Side-chain swaps in a minibinder against a carrier domain-containing protein

The target is a carrier domain-containing protein from the Terrabacteria group.

Target sequence: MTAYRKDETIYAEIEKAISNIRDLDLTQFDQNLRNQQLTDPPFNLSSSDLVRLLIYLESRFSVYVEYSSIENLGFNSVEEVKKVIEQSETIEQWEADHEKYSSI

Starting binder sequence: NFVIMWYVVREALEVLRERGELTIDIRRAIARVAREYGIPQPNEAEIREIFEGTIEVLRVNGYDVEVLRDSSEAMILRIRPRQ

All structures and binding outcomes described here are computed predictions, not measurements.

1. The first mutant is V9K, in helix 1 of the binder, where Val9 rests against the target's Val51 and Ile55. It is predicted to bind much more weakly than the starting design, which remains the parent sequence. No reliable binding pose emerges, so the new contacts are unknown. A long, charged lysine probably fits poorly against two hydrophobic side chains.

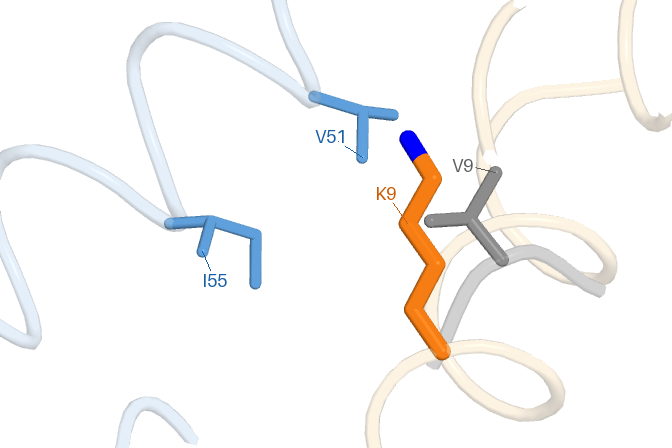
V9K, with the old side chain in gray, the new one in orange, and the target's Val51 and Ile55 in blue. The close-ups each come from a single predicted structure, whose polar contacts are dashed; a bond that most other predictions lack is treated as absent in the text.

2. V9D puts a shorter, negatively charged side chain in place of the same valine, facing the target's Val51 and Ile55. This mutant scores far below the parent sequence and is dropped. It cannot be placed on the target with confidence either. Since both charges fare badly, the likely problem is the cost of burying any charge here.

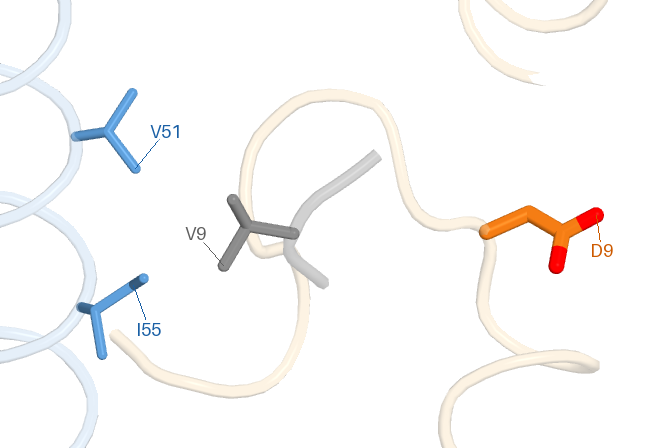
V9D, overlaid on the parent's pose, with the target's Val51 and Ile55.

3. N1S changes the binder's first residue, a loop asparagine with no steady target contact. The mutant is predicted to bind more tightly and becomes the parent sequence. Ser1 only grazes the target's Ser47, which hardly explains the gain. One possibility is that a small serine, often good at capping helices, steadies the start of helix 1.

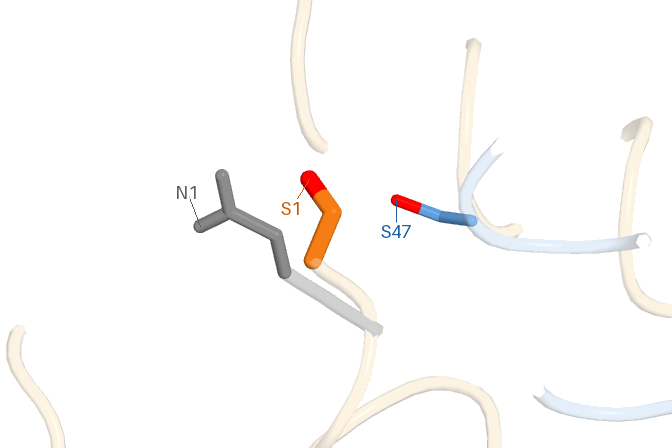
N1S beside the target's Ser47.

4. S72P puts proline into a binder loop, replacing a serine that has no lasting contact with the target. Predicted binding is about the same, and the swap is not kept. Pro72 also stays off the interface, so any stiffening of this loop appears to matter little.

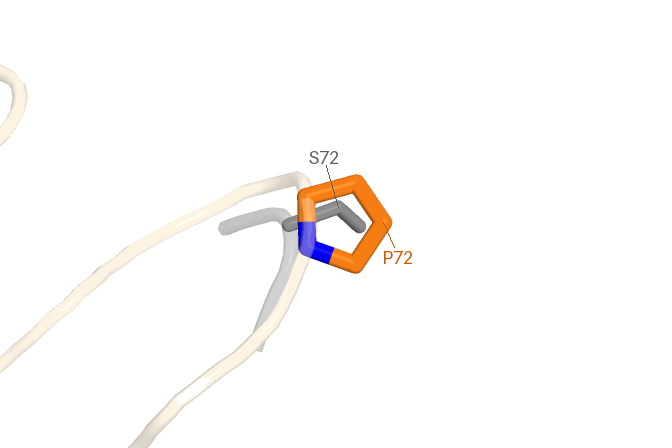
S72P, with no target residue near enough to be drawn.

5. V9A trims the binder valine that meets the target's Val51 and Ile55 down to a methyl group. The swap is expected to hurt, so Val9 stays. Alanine scarcely reaches either residue. The penalty is milder than with lysine or aspartate, suggesting that underfilling this hydrophobic spot costs less than putting a charge in it.

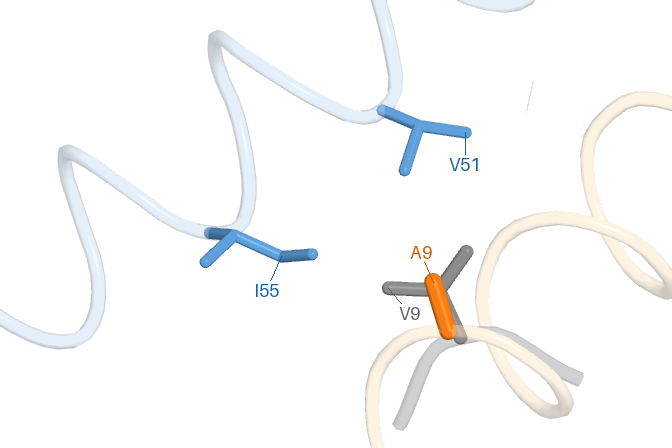
V9A with the target's Val51 and Ile55.

6. In the binder's helix 3, E49D shortens a glutamate that hydrogen-bonds to the target's Ser47. The mutant scores about level with the parent sequence, which keeps Glu49. Asp49 has the same charge but only brushes Ser47. The hydrogen bond may be worth little on its own, as is common when water can supply a substitute.

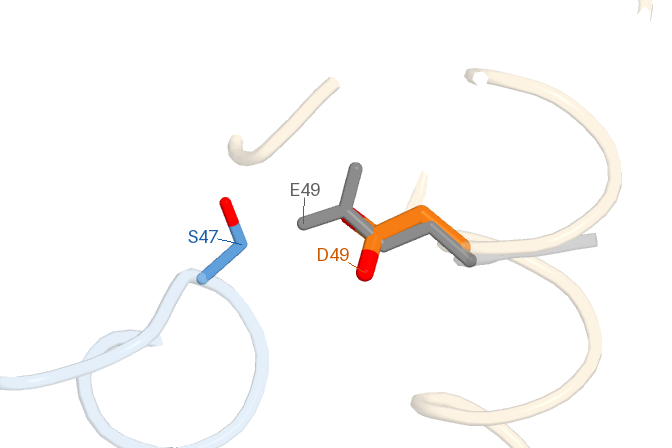
E49D next to the target's Ser47.

7. V57Q replaces a valine in the binder's helix 3 that lies against the target's Val51 and Arg52. The predicted effect is strongly negative, and the swap is discarded. Gln57 hydrogen-bonds to both the backbone and side chain of the target's Ser48 and still meets Arg52, but it leaves Val51. The binder also loses Leu13's contact with target Ile55 and Glu56's salt bridge to target Arg52. The new hydrogen bonds apparently cannot pay for the disturbed fit.

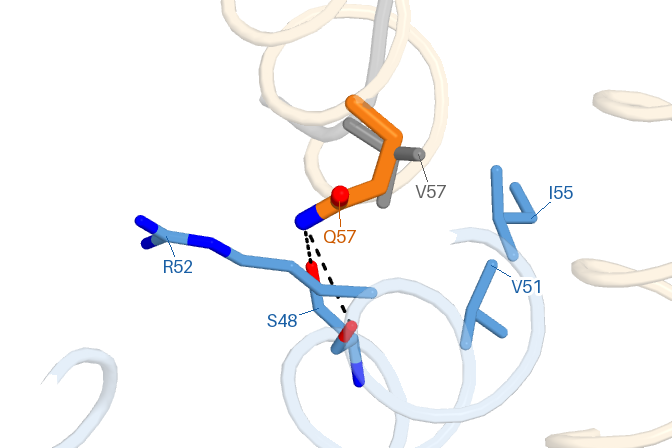
V57Q among the target's Ser48, Val51, Arg52 and Ile55.

8. F2T exchanges an aromatic ring for a small polar group early in the binder's helix 1, where Phe2 nestles among the target's Leu50, Val51, Leu54 and Phe75. The mutant is predicted to bind more weakly, so Phe2 remains. Thr2 gives up those contacts for a hydrogen bond to target Ser47, and binder Glu56 loses its salt bridge. Threonine is probably too small and polar to cover this hydrophobic patch.

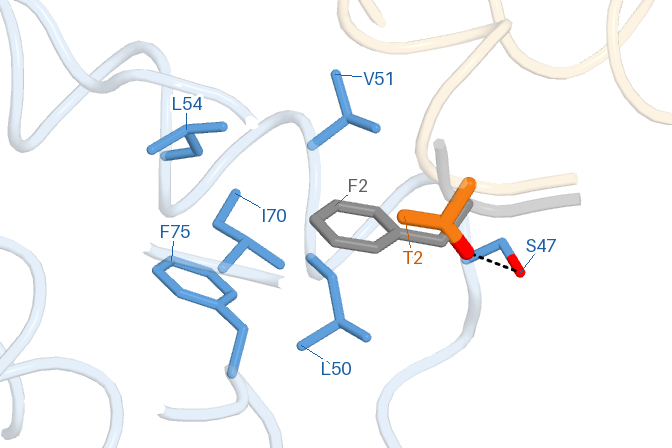
F2T with the target's Ser47, Leu50, Val51, Leu54, Ile70 and Phe75.

9. S1Y places a tyrosine at the binder's first position, where serine lightly touches the target's Ser47. It scores far below the parent sequence, and Ser1 is retained. Despite its size, Tyr1 makes only the same glancing contact, while binder Glu49 loses its hydrogen bond to Ser47. E49D gave up that bond without a clear penalty, so the contacts do not explain the drop. A bulky residue may simply suit the start of the helix poorly.

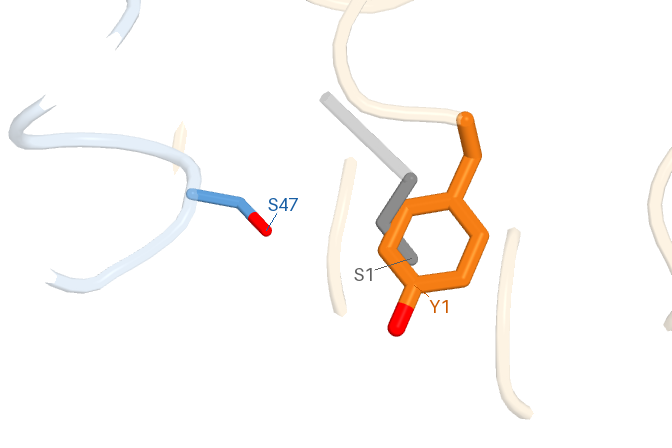
S1Y near the target's Ser47.

10. G53L adds a branched side chain to the binder's helix 3, at a glycine that just reaches the target's Ser48. This swap is expected to hurt badly and is left behind. Leu53 presses against the target's Ser48, Val51 and Arg52, but the binder's Phe2, Val9 and Glu49 lose their respective contacts with Phe75, Val51 and Ser47. Leucine probably acts as a wedge where the two proteins need to sit close.

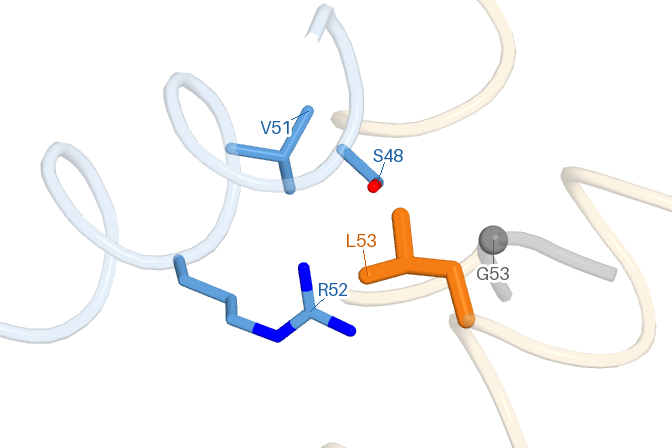
G53L facing the target's Ser48, Val51 and Arg52.

11. W6F puts a smaller aromatic ring in the binder's helix 1, where Trp6 contacts the target's Leu54, Val65, Tyr67 and Ile70. The predicted effect is positive, and W6F joins N1S in the parent sequence. Phe6 lies along a target helix, against Val51, Leu54, Ile55 and Glu58. Binder Tyr7 gains a hydrogen bond to the backbone of target Val65, and binder Tyr37 and Ile39 settle against target Tyr67, although binder Glu56 loses its salt bridge. The smaller ring may let its present neighbors draw closer to the target.

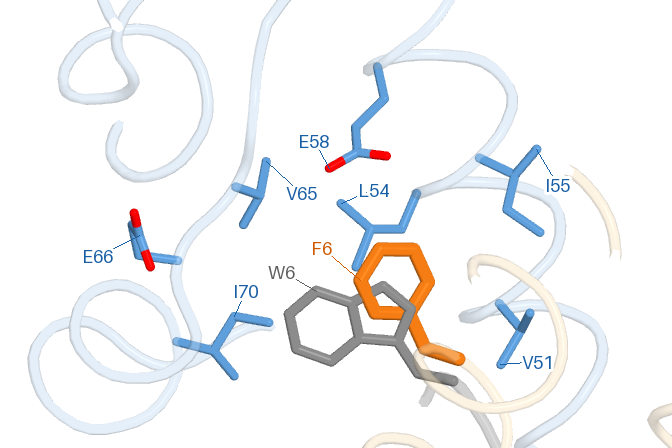
W6F with the target's Val51, Leu54, Ile55, Glu58, Val65, Glu66 and Ile70.

12. V57A shrinks the binder valine that now contacts the target's Ser48, Val51 and Arg52. The mutant is predicted to bind far more weakly and is set aside. Ala57 manages only a faint touch on Val51, and binder Phe2 slips off target Ser47. Together with V57Q, this suggests that the position needs valine's compact hydrophobic bulk.

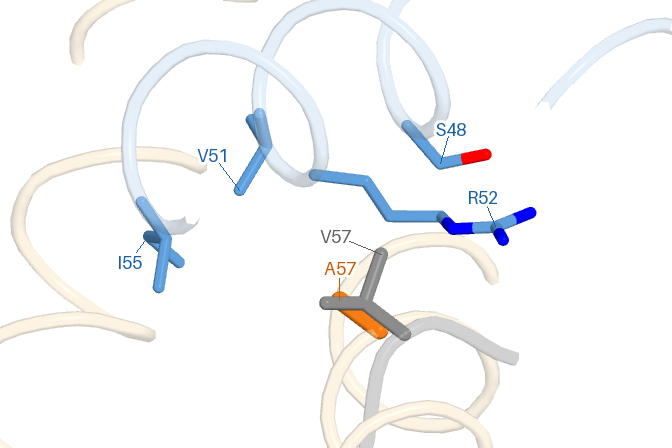
V57A with the target's Ser48, Val51, Arg52 and Ile55.

13. V60A makes the same substitution one turn further along the binder's helix 3, where Val60 leans on the target's Arg52. Predicted binding is essentially unchanged, and the parent sequence keeps its valine. Ala60 still reaches Arg52, so a methyl group seems sufficient here.

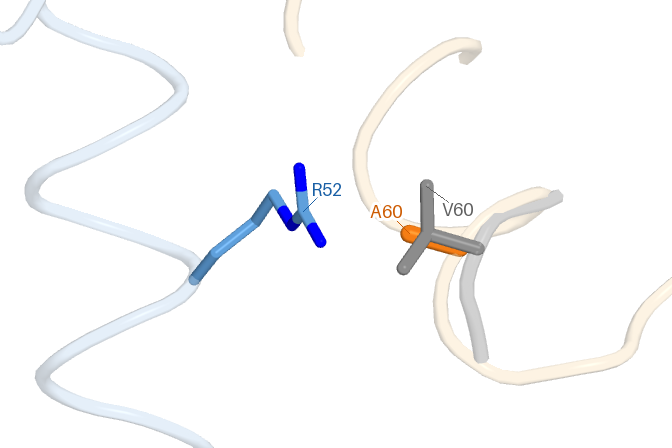
V60A beside the target's Arg52.

14. T54I replaces a threonine in the binder's helix 3 that makes no consistent target contact. The predicted effect is neutral, and the swap is not carried forward. Ile54 does not engage the target either, which probably explains the tolerance. Binder Val9 loses touch with target Val51, at no evident cost.

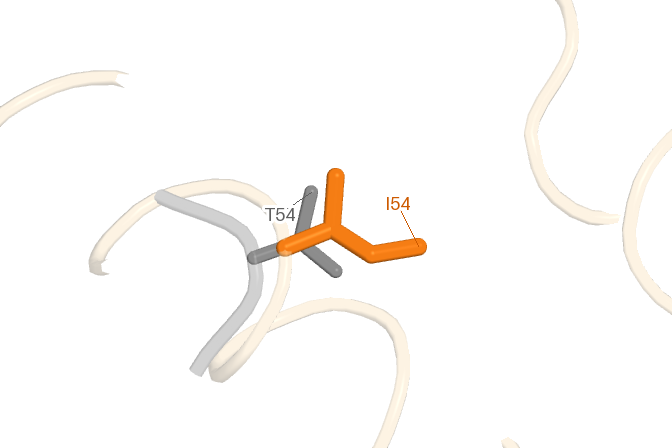
T54I, with no target residue close enough to show.

15. F2Y/F6V/L13E changes three residues along the binder's helix 1. In the parent sequence, Phe2 contacts the target's Ser47, Leu50, Val51 and Phe75; Phe6 meets its Val51, Leu54, Ile55 and Glu58; and Leu13 rests on its Ile55. The combination scores far below the parent, and none of it is kept. Tyr2 touches target Ser47, Leu50 and Ile70 and hydrogen-bonds to the Ile70 backbone, Val6 meets Val51, Leu54 and Ile70, and Glu13 hardly reaches Ile55. Binder Val3 and Tyr7 also pick up Ile70 while Val9 leaves Val51, suggesting that helix 1 shifts to a poorer position. No single swap can be blamed.

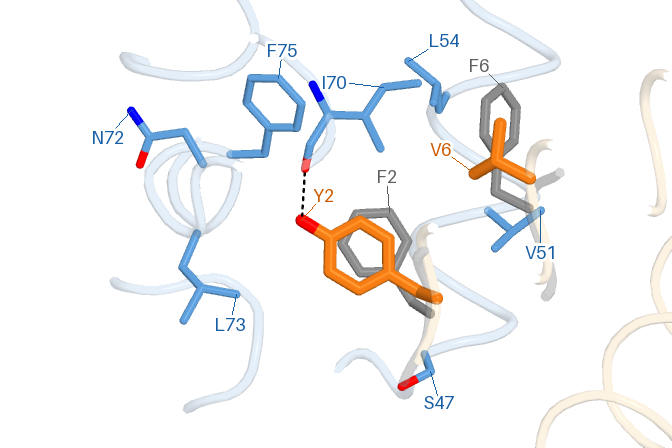
F2Y and F6V with the target's Ser47, Val51, Leu54, Ile70, Asn72, Leu73 and Phe75.

16. F6L substitutes leucine for the binder ring that lies against the target's Val51, Leu54, Ile55 and Glu58. Weaker binding is predicted, so the parent sequence is unchanged. Leu6 holds on to Val51 and Leu54 but loses the others, and binder Ile39 parts from target Tyr67. Being hydrophobic seems insufficient here, where a broad aromatic ring can cover more surface.

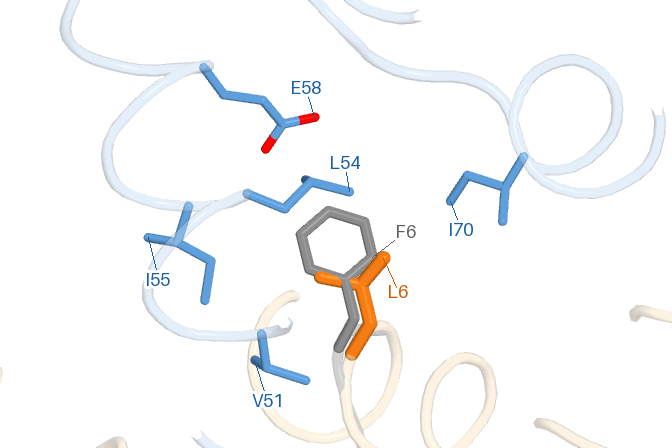
F6L among the target's Val51, Leu54, Ile55, Glu58 and Ile70.

17. M5L alters a methionine in the binder's helix 1 that lies across the target's Ser47, Ser48 and Val51. The predicted effect is large and negative, and Met5 stays. Leu5 touches the same residues, but binder Tyr7 loses its hydrogen bond to target Val65, and binder Ile39 loses target Tyr67. The local contacts do not explain such a drop. Perhaps branched leucine cannot adopt the shape of flexible methionine and nudges the helix.

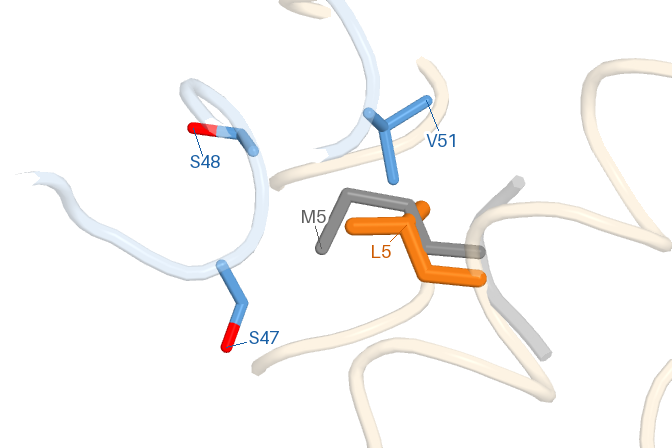
M5L against the target's Ser47, Ser48 and Val51.

18. V3A/F6W/Y7L combines three swaps in the binder's helix 1. Val3 and Tyr7 both rest on the target's Tyr67, with Tyr7 also hydrogen-bonding to the backbone at Val65 and Tyr67, while Phe6 contacts the target's Val51, Leu54, Ile55 and Glu58. The mutant scores above the parent sequence and replaces it. Trp6 spans target Val51, Leu54, Val65, Tyr67 and Ile70, Leu7 sits against Tyr67 without the hydrogen bonds, and Ala3 only skims Tyr67. The binder loses Arg10's salt bridge to Glu58, Phe2's contact with Ser47 and Leu13's with Ile55. Phenylalanine outscored tryptophan when flanked by Val3 and Tyr7, so smaller neighbors may give the larger ring room, though the swaps' contributions cannot be separated.

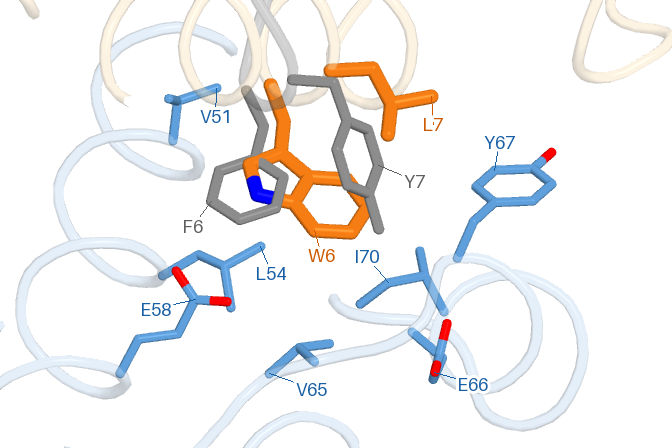
F6W and Y7L with the target's Val51, Leu54, Glu58, Val65, Glu66, Tyr67 and Ile70.

The best design overall is mutant 18: SFAIMWLVVREALEVLRERGELTIDIRRAIARVAREYGIPQPNEAEIREIFEGTIEVLRVNGYDVEVLRDSSEAMILRIRPRQ

It differs from the start by N1S/V3A/Y7L, since position 6 has returned to tryptophan. It is predicted to bind much more tightly than the starting design, with a confidently modelled interface.

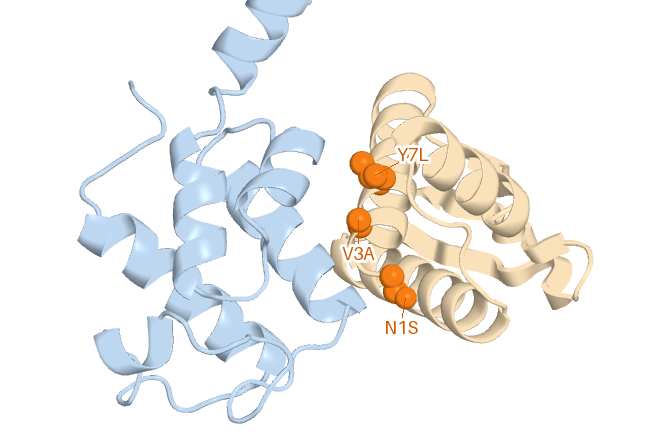
The final complex, with the target in pale blue, the binder in pale orange, and side chains that differ from the start as orange spheres.

The predictions favor a binder whose helix 1 covers the hydrophobic surface around the target's Val51 and Leu54. That means phenylalanine at binder position 2, flexible methionine at 5, an aromatic ring at 6 and valine at 9. The preferred ring seems to depend on its neighbors, with Trp6 doing best alongside Ala3 and Leu7. Serine is the best residue tried at position 1. On helix 3, the predictions favor tiny Gly53 and compact Val57 opposite the target's Ser48, Val51 and Arg52.

Around this core, the binder's Leu7, Tyr37 and Ile39 gather on the target's Tyr67. Binder Arg10 hydrogen-bonds to target Tyr64 and Val65, and binder Glu56 pairs with target Arg52, though neither was swapped. Binder positions 49, 54, 60 and 72 tolerate the substitutions tried. The changes to avoid, by these predictions, are charge at 9, bulk at 1 or 53, leucine at 5, glutamine at 57, and undersized side chains at 2, 6, 9 or 57. Against this target, snug hydrophobic packing is generally expected to be worth more than an extra hydrogen bond.